The ASCH domain-containing protein from a Chloroflexota bacterium offers an antibody a highly charged site with little hydrophobic surface. An acidic helix runs into a short loop of mostly small residues, and beside them lies a stretch rich in lysine and arginine. A binder has to meet both kinds of charge and replace the water it strips from polar side chains and exposed backbone.

Target sequence: MTSVTEGSMEKLVLAITAEHADALLDGTRAADHRTSPPAHLPAKAYLAVVGTGTVVGECVLGERSGRTKAGWTLPVTKARRYKRPRPVADFGLQKIPRSFRYV

Starting antibody Fv: VH: QVQLQQSGAELVKPGASVKLSCTPSGFSDDNYTIQWVKQRPEQGLEWIGRIFMTDGSTKYDPKFQGKATITADTSSNTAYLQLSSLTSEDTAVYYCASNGRESEEPVPRVYWGQGTTVTVSS VL: DIEMTQSPSSLGVSVGEKVTMSCKSSQNLSDGDPNLPLLAWYQQKPGQSPKLLIYWGSTRYSGVPDRFTGTGSGTDFTLTISSVKAEDLAVYYCQQSLTSVLTFGAGTKLELK

Residues are numbered sequentially along each chain, not by an antibody scheme. Nothing here was measured: the structures are predictions, and every effect on binding was inferred from how a modelled interface scored. Each design was made from, and compared with, the best one so far, called the parent.

The first swap was heavy-chain F52→Y in CDR-H2, where the phenylalanine lay against the target's D22, L25, D26 and R81. The result was a large predicted loss. The model could no longer place the antibody with confidence, so no new contacts could be read. The added hydroxyl may have had neither room nor a partner at the tip of the ring.

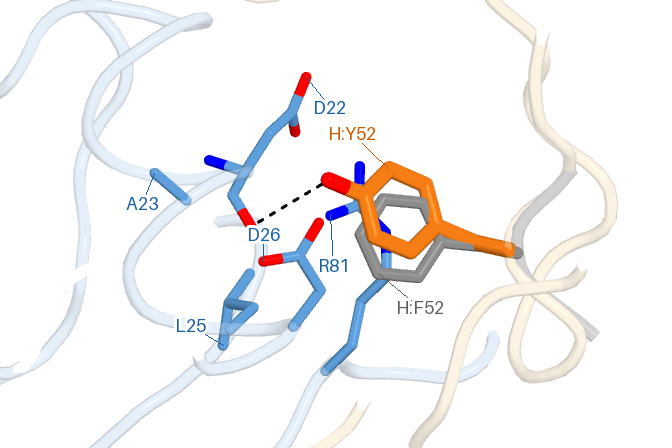
Heavy-chain F52→Y beside target D22, L25, D26 and R81, with the old side chain gray, the new one orange and target residues blue. Each close-up shows one of several predicted models, with close polar atoms joined by dashes; the discussion ignores those that don't recur across predictions.

The next design combined heavy-chain T33→K/light-chain S100→Y. The threonine, in CDR-H1, grazed target D26, while the serine, in CDR-L3, rested on target E19 and hydrogen-bonded to it through backbone. The pair scored far below the parent. No reliable binding geometry emerged. Either larger side chain could have crowded the helix, but their effects could not be separated.

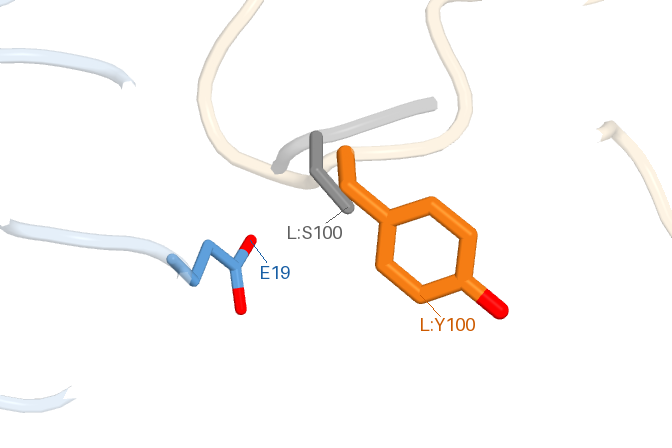
Light-chain S100→Y near target E19.

Heavy-chain F52→W put a larger ring in place of the one touching target D22, L25, D26 and R81. The score was essentially unchanged, and the parent was kept. Tryptophan contacted the same residues. Elsewhere, heavy-chain N31 gained contact with target R81 and heavy-chain P106 with target A30, while hydrogen bonds to target A79, R29 and E19 disappeared. The position apparently accepted a broader aromatic face without profiting from it.

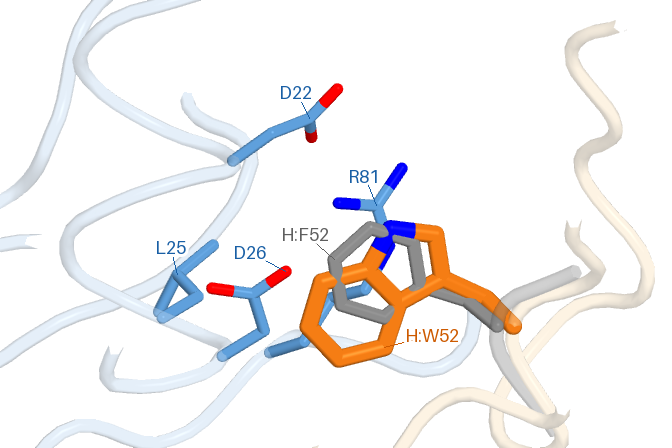
Heavy-chain F52→W among target D22, L25, D26 and R81.

In CDR-H3, heavy-chain S103→Y replaced a serine that made a backbone-to-backbone hydrogen bond with target K78. This was computed to be favorable, and the design became the parent. The tyrosine lay along K78 and hydrogen-bonded to target E6. Light-chain D31 also engaged target H33 more closely, though light-chain D33 left target T68. The ring probably helped by covering the lysine's hydrocarbon stem, which serine was too short to do.

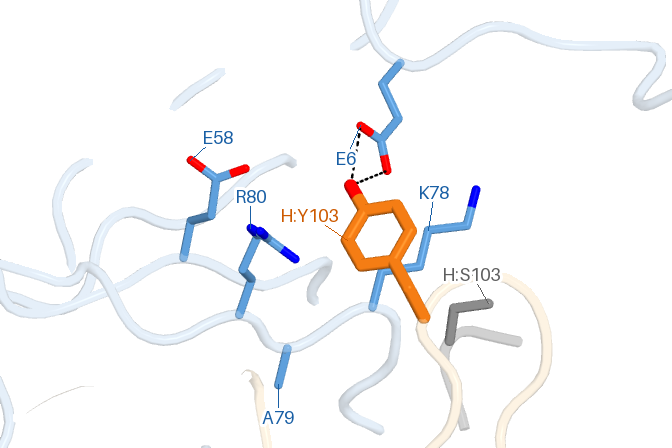
Heavy-chain S103→Y with target E6, K78, A79 and R80.

Heavy-chain R101→F removed a CDR-H3 arginine that, in the new parent, touched target G27 and A30 and hydrogen-bonded to the G27 backbone. The design was inferior by the score. Phenylalanine contacted target G27, R29 and A30, and heavy-chain N99 picked up a bond to the target D26 backbone. The ring filled space, but it likely could not replace arginine as a donor to the loop's carbonyls.

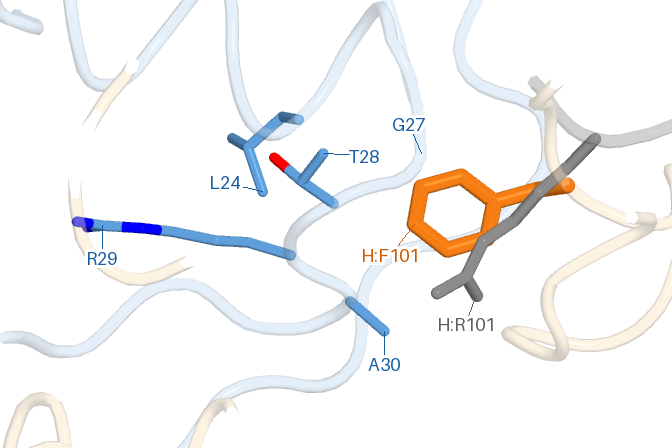
Heavy-chain R101→F against the target's G27–A30 loop.

Heavy-chain F52→L exchanged the ring between target D22, L25, D26 and R81 for a branched aliphatic group. It scored far below the parent. The predicted docking became uncertain, which suggested that hydrophobicity was not enough and that a flat aromatic face mattered.

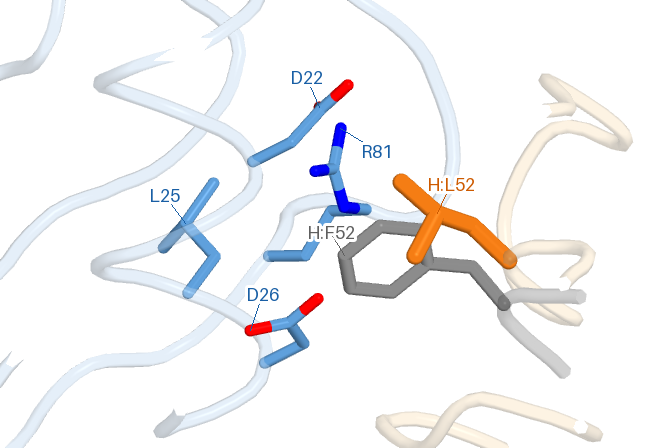
Heavy-chain F52→L with target D22, L25, D26 and R81.

Heavy-chain N31→G took the side chain off a CDR-H1 residue that touched target R80 and hydrogen-bonded to the backbone of target A79 and R81. A large predicted loss followed. The complex had no dependable model. Glycine presumably gave up the amide's hold on the basic stretch and may also have loosened the CDR.

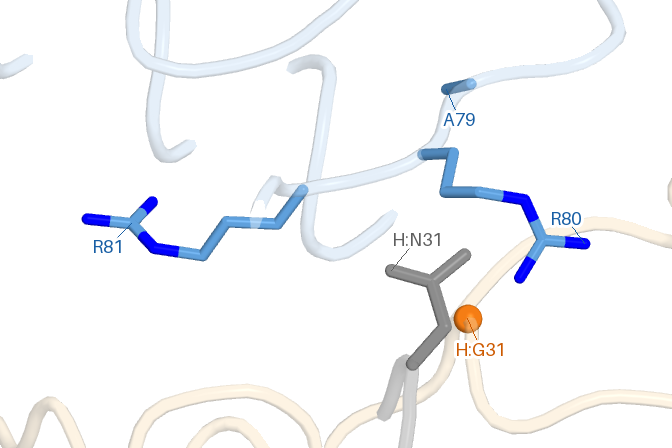
Heavy-chain N31→G next to target A79, R80 and R81.

Heavy-chain R101→Y returned to the arginine that bonded to the target G27 backbone and touched G27 and A30. It was computed to be strongly unfavorable. Tyrosine contacted target G27 and A79 and bonded to the target V76 backbone. Light-chain G32 gained a bond to target T68, and light-chain D31 lost one to target H33. Both rings tried here seemed poor substitutes for a flexible, charged donor, but the contacts did not explain why tyrosine fared worse than phenylalanine.

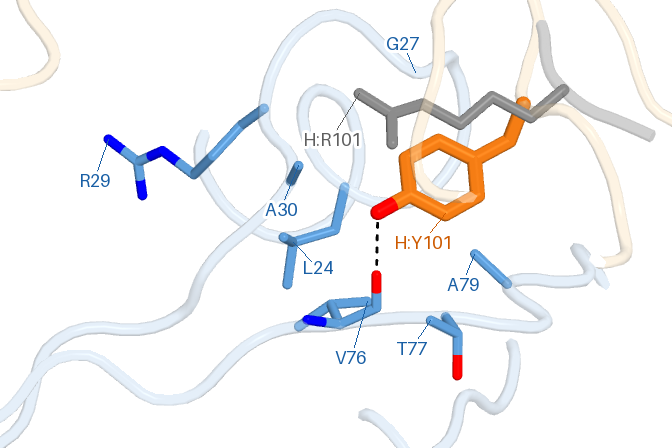
Heavy-chain R101→Y with target G27, A30, V76 and A79.

Heavy-chain D55→W replaced a CDR-H2 aspartate that leaned on target R81 and formed a salt bridge with it. By the score, this design was far inferior. The model settled on no trustworthy arrangement. Losing the charge pair and adding a bulky indole could both have contributed.

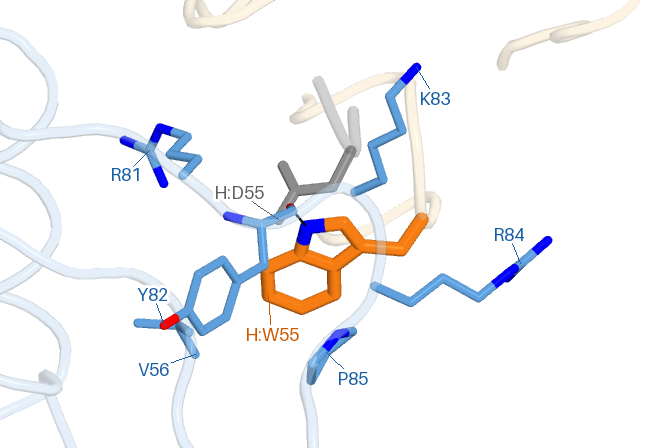
Heavy-chain D55→W near target R81, Y82 and K83.

Heavy-chain F52→Y/light-chain L38→Q altered both the ring against target D22, L25, D26 and R81 and a CDR-L1 leucine against target R29. The combination brought a large predicted loss. Again the antibody could not be placed reliably. Since the tyrosine alone had done the same to the starting design, little could be learned about the glutamine, except that it offered no rescue.

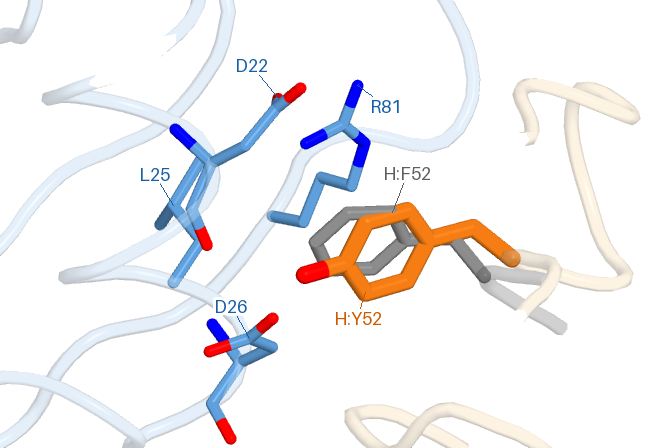
Heavy-chain F52→Y laid onto the earlier design's pose, with target D22, L25, D26 and R81.

Heavy-chain D30→G/R50→T changed two salt-bridging residues, the CDR-H1 aspartate paired with target K83 and the CDR-H2 arginine paired with target D22. The design scored far below the parent. Neither replacement held a steady contact. Heavy-chain D55, heavy-chain S57 and light-chain W56 found new contacts with target K83, R81 and T28, respectively, but bonds to target D26 and H33 were lost. Removing charge pairs from both the acidic and basic sides was the likely cost, with the share of each unknown.

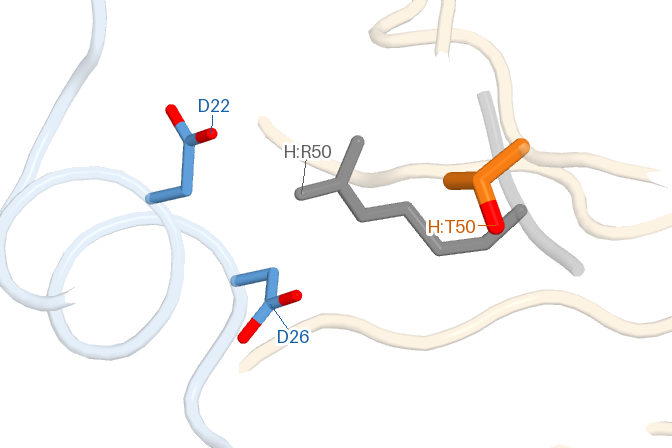
Heavy-chain R50→T beside target D22 and D26.

Heavy-chain F52→Q offered a polar amide to target D22, L25, D26 and R81, all contacted by the phenylalanine. The swap was computed to be very unfavorable. Glutamine kept only R81. Heavy-chain Y103 and light-chain D31 lost bonds to target E6 and H33, respectively, while CDR-L1 regained target T68. Despite its charged neighbors, this spot appeared to need a ring spanning the helix and the arginine.

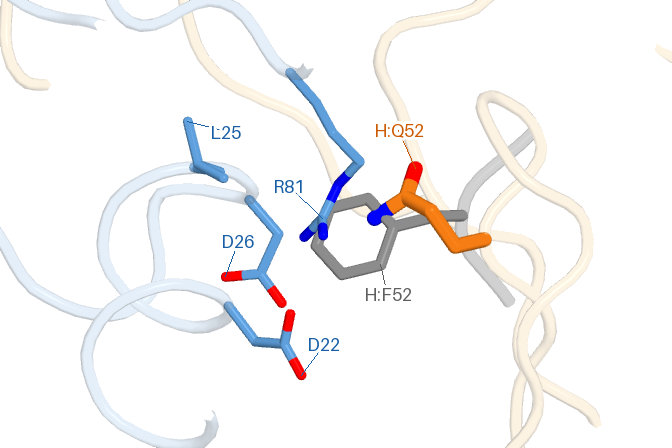
Heavy-chain F52→Q among target D22, L25, D26 and R81.

Heavy-chain G100→Q/light-chain S97→M changed both third CDRs. The glycine shared a backbone-to-backbone hydrogen bond with target D26, and the serine touched target T28 and bonded to its backbone. The pair was superior by the score, and both swaps were carried forward. The new residues only brushed D26 and T28. Heavy-chain D55 reached target K83, heavy-chain R101 reached target V76, and light-chain G32 bonded to target T68, while light-chain D31 loosened from target H33. The direct contacts did not explain the gain. The loops may have settled differently, and neither swap could be credited alone.

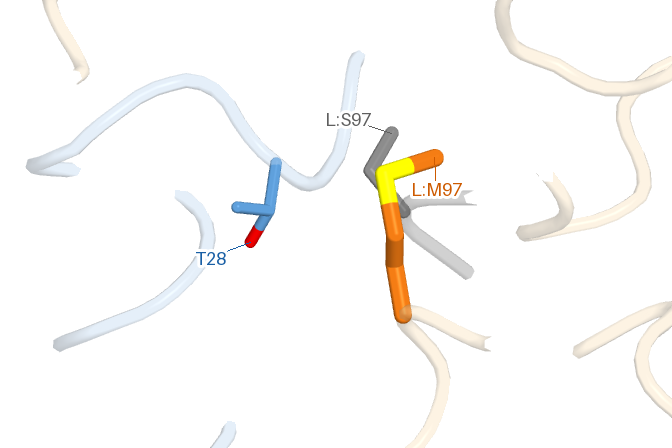
Light-chain S97→M next to target T28.

Light-chain L98→I changed a CDR-L3 residue whose backbone hydrogen-bonded to target R29. It scored level with the parent and was not kept. The bond persisted, as might be expected of a contact that did not use the side chain.

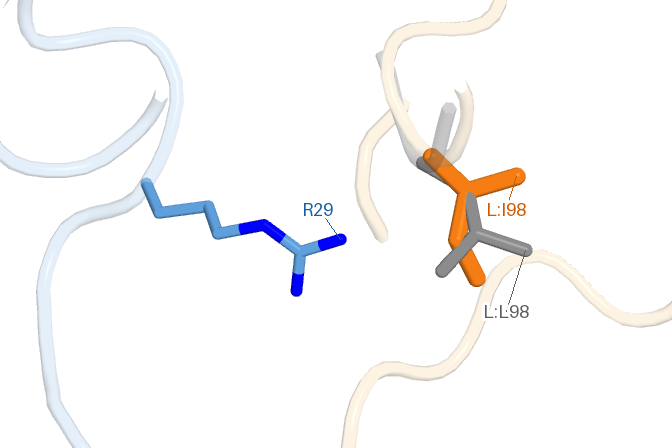
Light-chain L98→I with target R29.

Heavy-chain D55→N/Y103→F removed a charge and a hydroxyl. The aspartate touched target R81 and K83 and salt-bridged to R81. In this parent, the tyrosine lay on target K78 and paired with its backbone, without the earlier E6 bond. The outcome was a predicted loss. Phenylalanine preserved both K78 interactions, whereas asparagine kept only K83, and heavy-chain T33 slipped off target D26. That pointed to the missing salt bridge, consistent with the tryptophan result at heavy-chain 55, although neither of these swaps was tested alone.

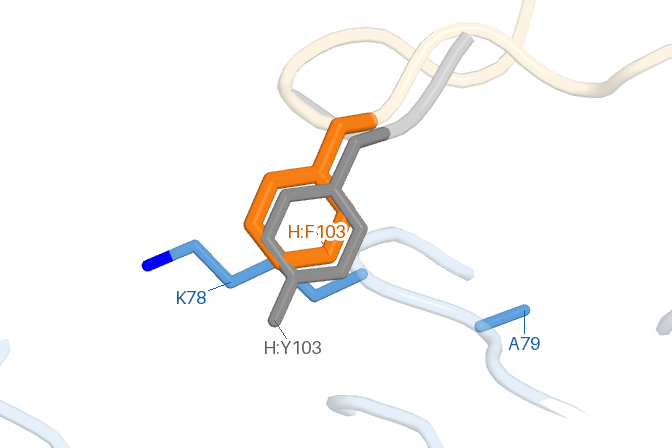
Heavy-chain Y103→F alongside target K78 and A79.

Light-chain D31→Y replaced the CDR-L1 aspartate that formed a salt bridge with target R29. The score showed no clear change, so the parent stood. Tyrosine lay against target R29 and H20 and hydrogen-bonded to H20, while contacts with target D26, V76 and T73 dropped away elsewhere. The ring's new interactions seemed roughly to repay what was lost.

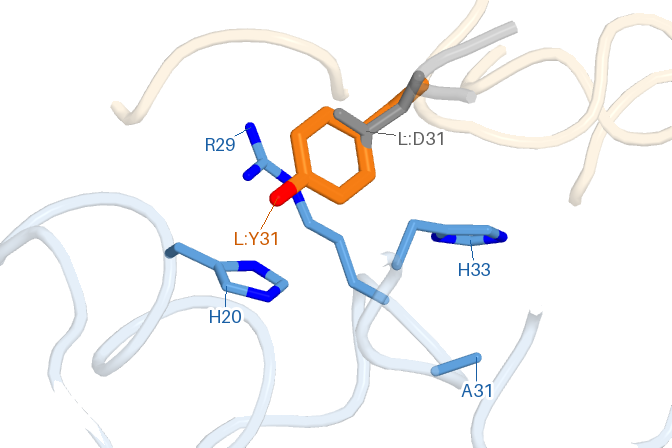
Light-chain D31→Y with target H20, R29 and H33.

Heavy-chain D30→F put a ring in place of the aspartate paired with target K83. This design scored below the parent. Phenylalanine made only glancing contact with the lysine, and heavy-chain N31, T33 and T54 lost interactions with target A79, D26 and K83, respectively. Here the ring apparently found too little surface to make up for the salt bridge.

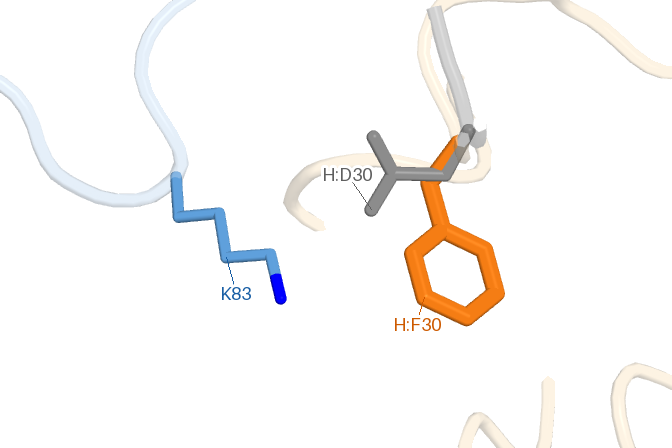
Heavy-chain D30→F near target K83.

Heavy-chain P108→L replaced a CDR-H3 proline that only just reached target G27. It gave a predicted gain and was kept. Leucine sat against G27, and the light chain also closed in: its L36 touched target A30, its W56 bonded to the target G27 backbone, and its L102 met target T28. Leucine probably filled a gap over the glycine, and removing proline's constraint may have helped both chains settle around the loop.

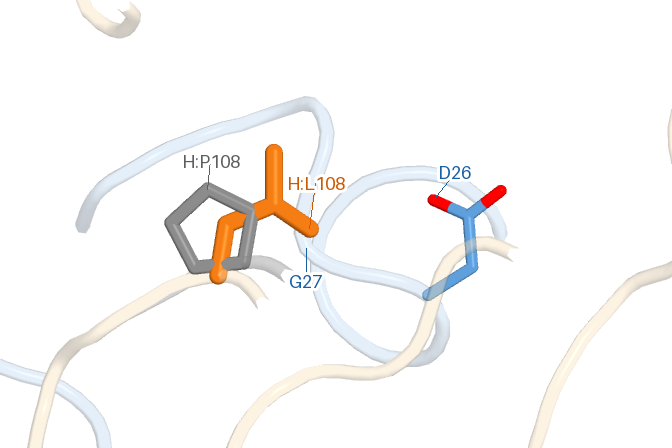
Heavy-chain P108→L beside target D26 and G27.

That design was the best overall. It carried heavy-chain G100→Q/S103→Y/P108→L and light-chain S97→M, scored far above the starting antibody, and had a confidently predicted interface.

Final antibody Fv: VH: QVQLQQSGAELVKPGASVKLSCTPSGFSDDNYTIQWVKQRPEQGLEWIGRIFMTDGSTKYDPKFQGKATITADTSSNTAYLQLSSLTSEDTAVYYCASNQREYEEPVLRVYWGQGTTVTVSS VL: DIEMTQSPSSLGVSVGEKVTMSCKSSQNLSDGDPNLPLLAWYQQKPGQSPKLLIYWGSTRYSGVPDRFTGTGSGTDFTLTISSVKAEDLAVYYCQQMLTSVLTFGAGTKLELK

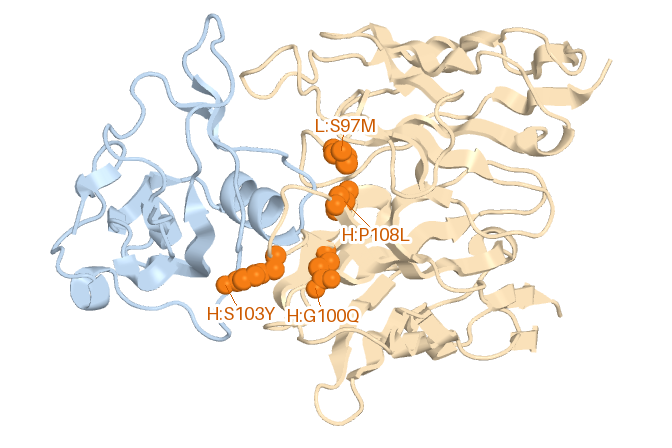
The final complex, with the target pale blue, the binder pale orange and the side chains that differ from the start as orange spheres.

For this target, the predictions favored an aromatic face at heavy-chain 52, spanning target D22, L25, D26 and R81. Phenylalanine and tryptophan both served, while tyrosine, leucine and glutamine scored much lower. Around it they favored complementary charges, with heavy-chain D30 facing target K83, heavy-chain D55 facing target R81 and heavy-chain R50 facing target D22, though the last two were neutralized only alongside another swap or with added bulk. The target's exposed backbone was best met by hydrogen-bond donors, asparagine at heavy-chain 31 and arginine at heavy-chain 101.

The predicted gains that could be traced to single swaps came from covering more surface in CDR-H3, with tyrosine at heavy-chain 103 along target K78 and leucine at heavy-chain 108 over target G27. Heavy-chain Q100 and light-chain M97 were supported only as a pair. Near target R29 there was some freedom, since light-chain 31 accepted aspartate or tyrosine and light-chain 98 accepted leucine or isoleucine. The predictions argued against shrinking the heavy chain's polar anchors or trading them for rings, and favored adding bulk where a small residue left target surface uncovered.